# Substitutions in a minibinder against a MarR family regulator

The target is a DNA-binding MarR family transcriptional regulator from Leucobacter.

Target sequence: MTEPQTHQPTPEHGALALDLVRSAARFTRSSSRIPGVTYSSIAWRVLADLERDGASRITELAQTQRVTQPTMTTLVQRLEGEGWVVRAPDARDGRATLVSVTDAGVSALAAYREGAAALVTPVLTRLSDADRAVLARAAELMLHIADEV

Starting binder sequence: GPEEDEARYNAAAMDFDEKAADLAARINRARREGGEENERLIRRLTKEQGAVFADFWRKEDEFYDKVDERLAQ

Predicted complex (target, then binder):
């Protein structure tokens, strides 16, 4: 005898999903307010996108970040001034500009992430062992869910 | 509406990036030039930088409070 398998969402599943989305967004926002960092989250998201996806057109970056192309061009110029990205003409379409992250840009992104973790660590230290274990398991599940959506 | 709120947030983020870059460049130039007058300028610009960050973080919080309210409905 086998019971039917169901994958129907429940109101409890929807409530959990909303709680996760809201708490993750607040967690990320609070942990990213690092002393001495002079760029908004848009800059770091652009570097992360370039690291993940490789060279990208300014128009694609602008669409992803939901800003105008002139706005993204200004940001890219500043990141280039830091040495974190380079611009080159797209060999396949000479009217397009490709943006690539440099090793310095990857290092800057890593340092930003380390700074964010450093803000959170003292709070994590004050939690119980049981609560840290819950958070570790939650982080694993959130990455899995993110890969599936 | 939500589209106007997001546009306002994106404009604030760009304004912040521009002001932060300008202040950083001016601090770096004063550091290179050195001297007592430039040390006073660096302290003033660093304080202004803190105010620029605080203003943007307030606007960011206001925007995401609205996003959270919509998700709760």

All structures and effects described here are computed predictions, not measurements, and real binding may differ.

## Trial 1: D61W

Here D61W, in helix 2 of the binder, is examined. Predicted binding is diminished by it. A small acidic side chain becomes a bulky aromatic one, but neither version can be placed reliably on the target, so contacts cannot explain the decline. The starting design remains the parent sequence, the best so far and the basis for the next substitution.

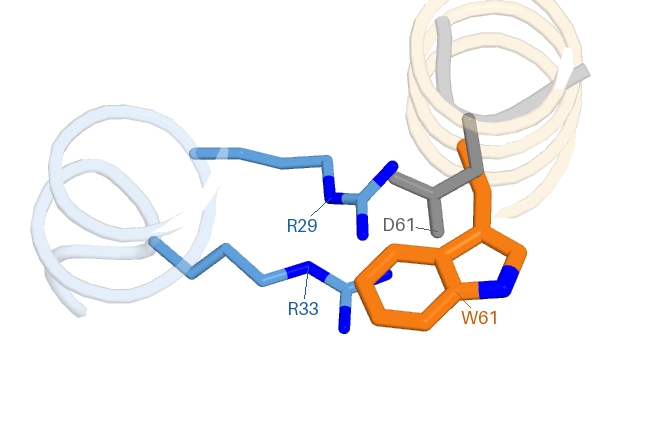
D61W near target R29 and R33, with the old side chain in gray, the new one in orange and target residues in blue. Here and below, any dashes link polar atoms that lie close in one sampled model; the discussion ignores those that don't recur across predictions.

## Trial 2: D68L

The D68L substitution in helix 2 is predicted to leave affinity about the same. Leucine replaces a negative charge with a hydrophobic group, yet the binder's position on the target stays uncertain. D68 is retained.

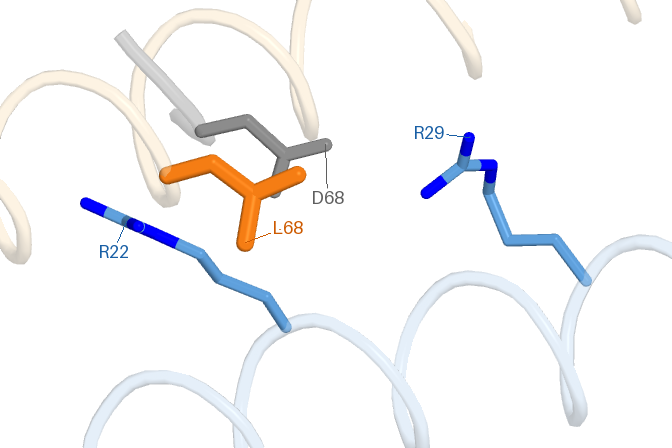
D68L with target R22 and R29.

## Trial 3: D15N

The short version for D15N, in helix 1: likely no change in predicted binding. Asparagine removes the charge while keeping roughly the same shape, and no dependable binding arrangement emerges. The parent sequence keeps D15.

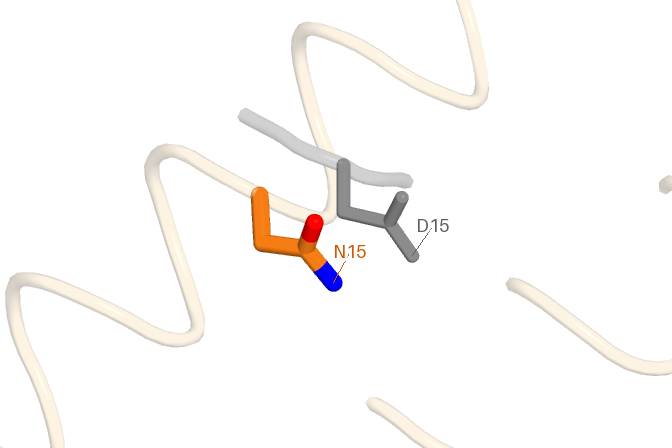
D15N, with no target residue near enough to be drawn.

## Trial 4: W57Q

Here W57Q, in helix 2, is examined. Binding is expected to be diminished by it. Glutamine gives up the broad aromatic surface of tryptophan, although with neither version docked reliably, the loss cannot be traced to a particular contact. W57 stays.

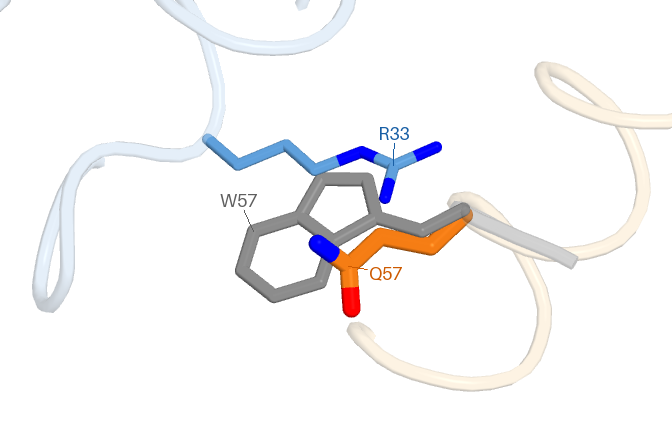
W57Q with target R33.

## Trial 5: N10Q

The N10Q substitution in helix 1 has little effect on predicted affinity. The amide is preserved and reaches one methylene group farther, but how the binder sits on the target remains unresolved. N10 is kept.

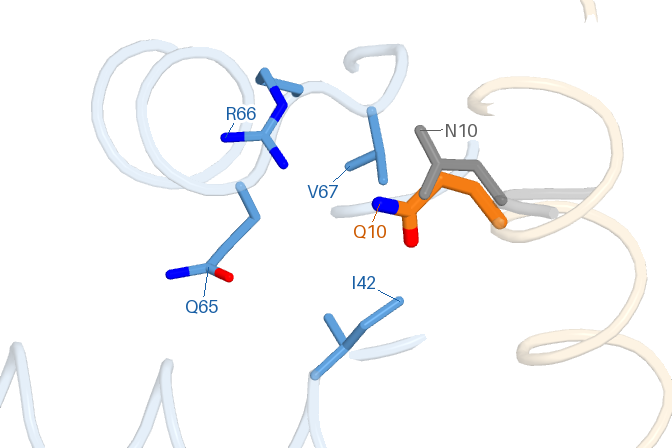
N10Q with target I42, Q65, R66 and V67.

## Trial 6: E6R

The short version for E6R, in helix 1: better binding is predicted. The binder now takes a defined position, with R6 lying against target R66. This is surprising, because it brings two positive charges together. Arginines can stack through their flat guanidinium groups, which may offset some repulsion, but this contact does not clearly explain the gain. E6R enters the parent sequence.

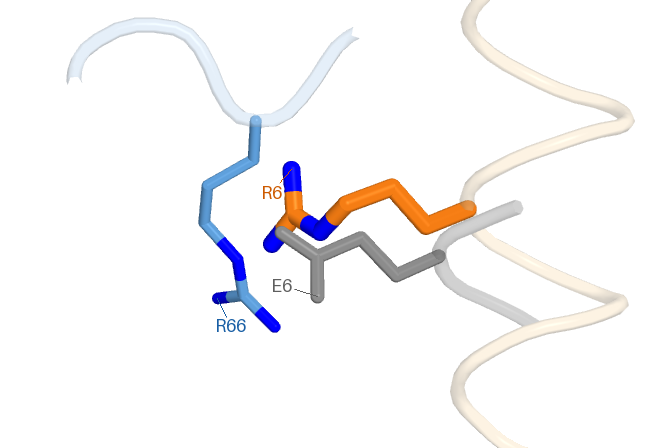
E6R with target R66.

## Trial 7: F53S

Here F53S, in helix 2, is examined. Predicted binding is greatly enhanced by it. F53 only grazes G36 and V37 in a target loop, and S53 makes no lasting contact with the target. The benefit therefore seems indirect: removing a bulky ring that contributes little may let the loop settle against the rest of the binder. The parent sequence now carries E6R/F53S.

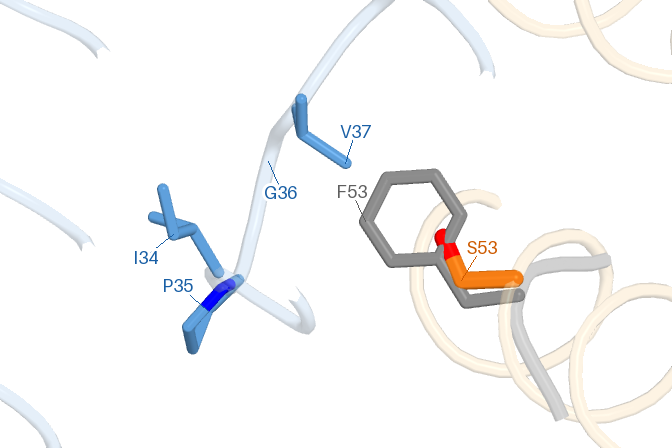
F53S with target I34, P35, G36 and V37.

## Trial 8: Y64I

The Y64I substitution in helix 2 severely compromises predicted affinity. Both side chains rest against target R29, and binder D61 even gains a salt bridge to that arginine, so the contacts do not account for the drop. One possibility is that isoleucine, which branches next to the backbone, fits this stretch of helix poorly. Y64 is retained.

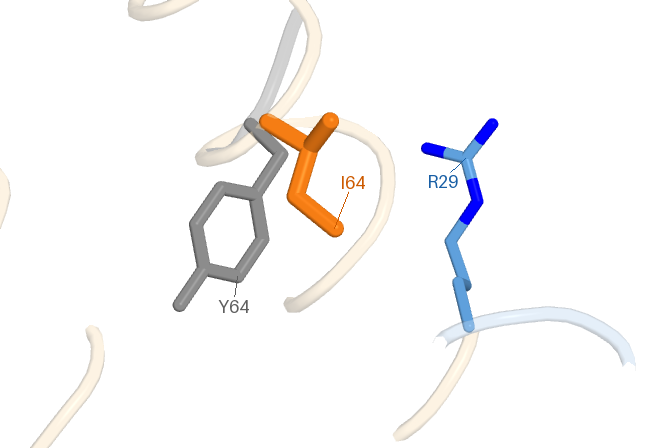
Y64I with target R29.

## Trial 9: D68K

The short version for D68K, in helix 2: much worse binding is expected. In the current parent sequence, D68 brushes target R22 and R29, whereas the lysine variant can no longer be placed reliably. Repulsion from these arginines is a plausible cause. Neutral leucine made little difference here, which fits that reading, though it was tried before the binder had a defined position. D68 stays.

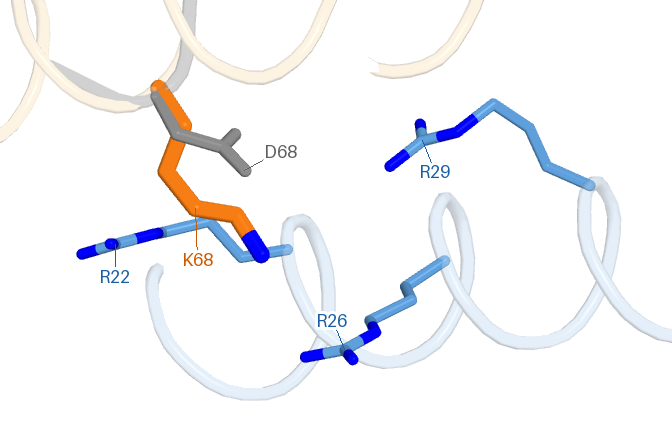
D68K, laid onto the parent sequence's pose, with target R22, R26 and R29.

## Trial 10: A13L

Here A13L, in helix 1, is examined. Modelled binding is sharply diminished by it. A13 makes only glancing contact with target S40 and I42, while leucine presses against target I42 and T71.

Meanwhile, binder Y9 loses its hydrogen bond to target S41, and binder M14 and D17 lose their packing against target L75 and Y39, respectively. The larger side chain probably acts as a wedge, making its own contacts at its neighbors' expense. A13 is kept.

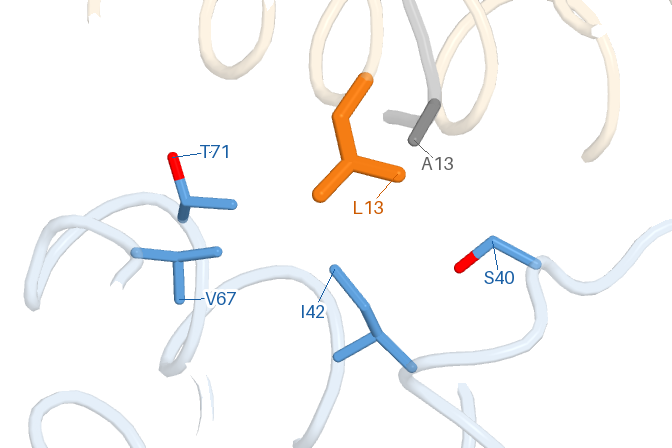
A13L with target S40, I42, V67 and T71.

## Trial 11: A21T

The A21T substitution in helix 1 boosts predicted affinity. Alanine has no consistent contact with the target, but threonine reaches T38 and Y39 in the target's loop. Binder E18 also gains a salt bridge to target R78, while the hydrogen bond from binder Y9 to target S41 disappears. A modest increase in size appears to fill a gap beside the loop. The parent sequence becomes E6R/F53S/A21T.

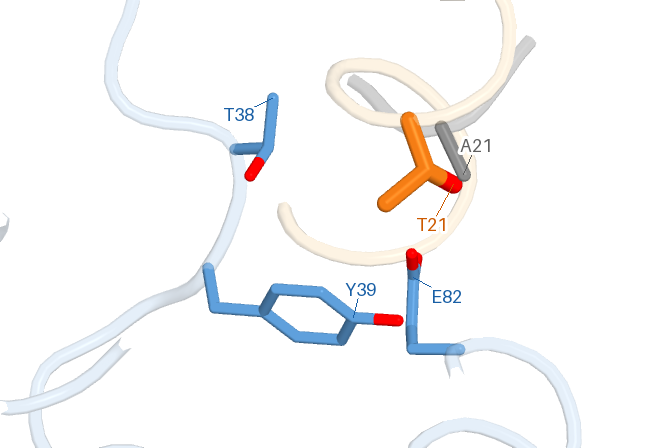
A21T with target T38, Y39 and E82.

## Trial 12: D17Q

The short version for D17Q, in helix 1: worse binding is predicted. D17 lies against target Y39 and hydrogen bonds to both the backbone and side chain of target S40. Glutamine keeps these interactions and adds packing against S40, while binder F16 and L71 gain contact with target T38 and L18, respectively.

Added contacts thus need not make a better design, and they leave this decline unexplained. Aspartate's charge or shorter reach may matter. D17 is retained.

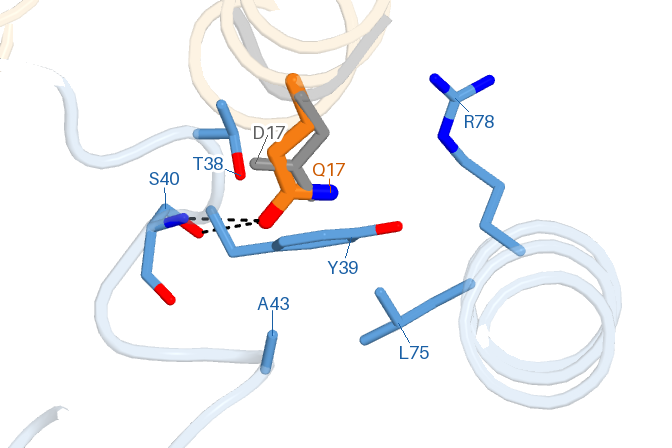
D17Q with target T38, Y39, S40, A43, L75 and R78.

## Trial 13: D17H

Here D17H is examined. Predicted binding is diminished by it. Histidine also preserves the contact with target Y39 and the hydrogen bonds to S40, and leans against S40 too. The backbone of binder M14 loses its hydrogen bond to target R78, but glutamine fared worse without that loss. The shared inference is that this site prefers a compact carboxylate to a larger, mostly neutral group. D17 stays.

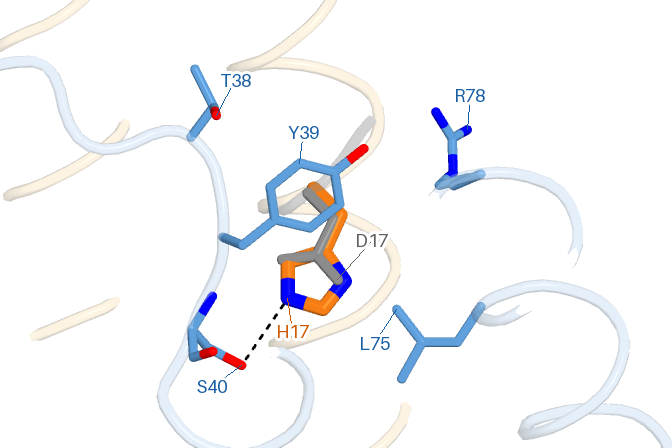
D17H with target T38, Y39, S40, L75 and R78.

## Trial 14: Y64Q

The Y64Q substitution spares predicted affinity. Glutamine maintains the contact with target R29, binder D61 gains a salt bridge to R29, and the backbone of binder W57 gains a hydrogen bond to target R33. The aromatic ring thus appears dispensable, suggesting that isoleucine's drawback is its branching or its lack of a polar group. With no clear gain, the parent sequence keeps Y64.

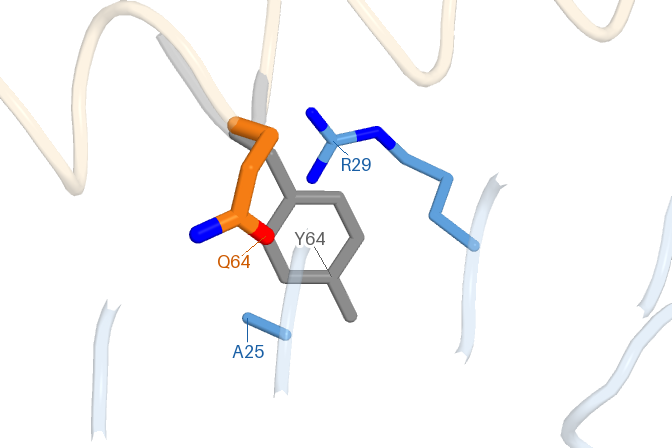
Y64Q with target A25 and R29.

## Trial 15: F16L

The short version for F16L, in helix 1: much weaker binding is predicted. Phenylalanine spans target V37, Y39 and S40, whereas leucine meets T38 and S40.

The rest of the helix changes its contacts too. Binder Y9 and A13 gain packing against target I42, as does binder D17 against target S40. However, binder M14 loses target T74 and its backbone hydrogen bond to target R78, and binder T21 loses target T38. The broad, flat ring probably helps set how the helix lies along the loop. F16 is retained.

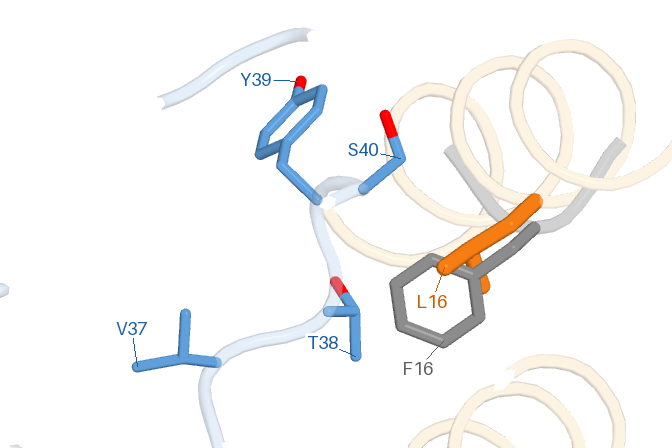
F16L with target V37, T38, Y39 and S40.

## Trial 16: T21V

Here T21V is examined. Predicted binding is essentially unaffected by it. Valine has threonine's shape, with a methyl in place of the hydroxyl, and keeps the contact with target Y39 but not T38. Binder F16 loses target V37, and binder E18 loses its salt bridge to target R78, at no evident cost. This suggests that reaching Y39 matters more than the hydroxyl or the salt bridge. T21 stays.

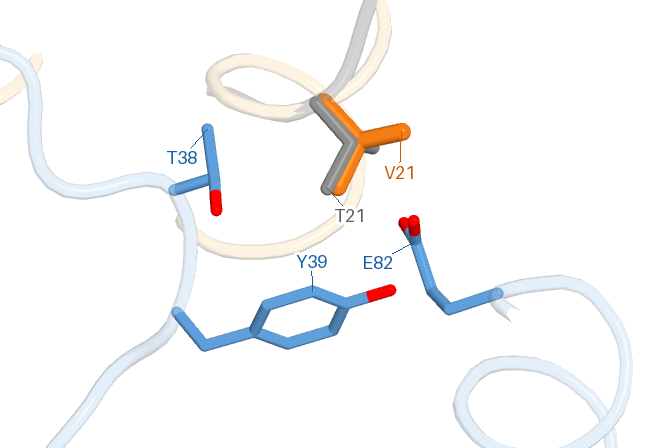
T21V with target T38, Y39 and E82.

## The best design: E6R/A21T/F53S

The best design in the series carries E6R/A21T/F53S. It is predicted to bind far better than the start, with a confidently modelled interface.

Final binder sequence: GPEEDRARYNAAAMDFDEKATDLAARINRARREGGEENERLIRRLTKEQGAVSADFWRKEDEFYDKVDERLAQ

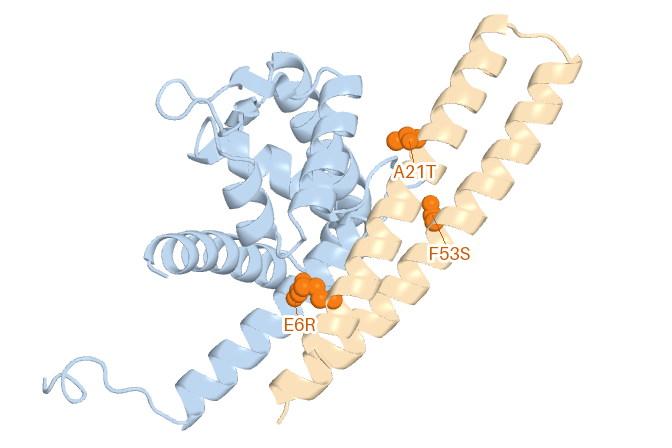
The whole final complex, with the target in pale blue, the binder in pale orange and the side chains that differ from the start as orange spheres.

## What this target wants from a binder

The predictions favor a helix 1 that fits closely along the target loop from V37 to S40. This calls for an aromatic ring at binder position 16, a short acidic side chain at 17, a small branched one at 21 and a residue as small as alanine at 13. Arginine is favored over glutamate at 6, despite nearby target R66. Hydrophobic binder M14 covers target T71, T74 and L75, and the amide of binder N10 hydrogen bonds to the backbone of R66, though no trial establishes that either is required.

Helix 2 meets target R29 and R33 through aromatic W57 and Y64 and acidic E60 and D61, with both acids forming salt bridges to R33. These final contacts offer a possible reason why W57Q and D61W fare worse. Binder position 64 accepts tyrosine or glutamine, and position 53 does much better with small serine than with phenylalanine.

The predictions favor avoiding extra bulk at binder positions 13 and 53, loss of the rings at 16 and 57, larger neutral replacements for the aspartates at 17 and 61, isoleucine at 64, and a positive charge at 68.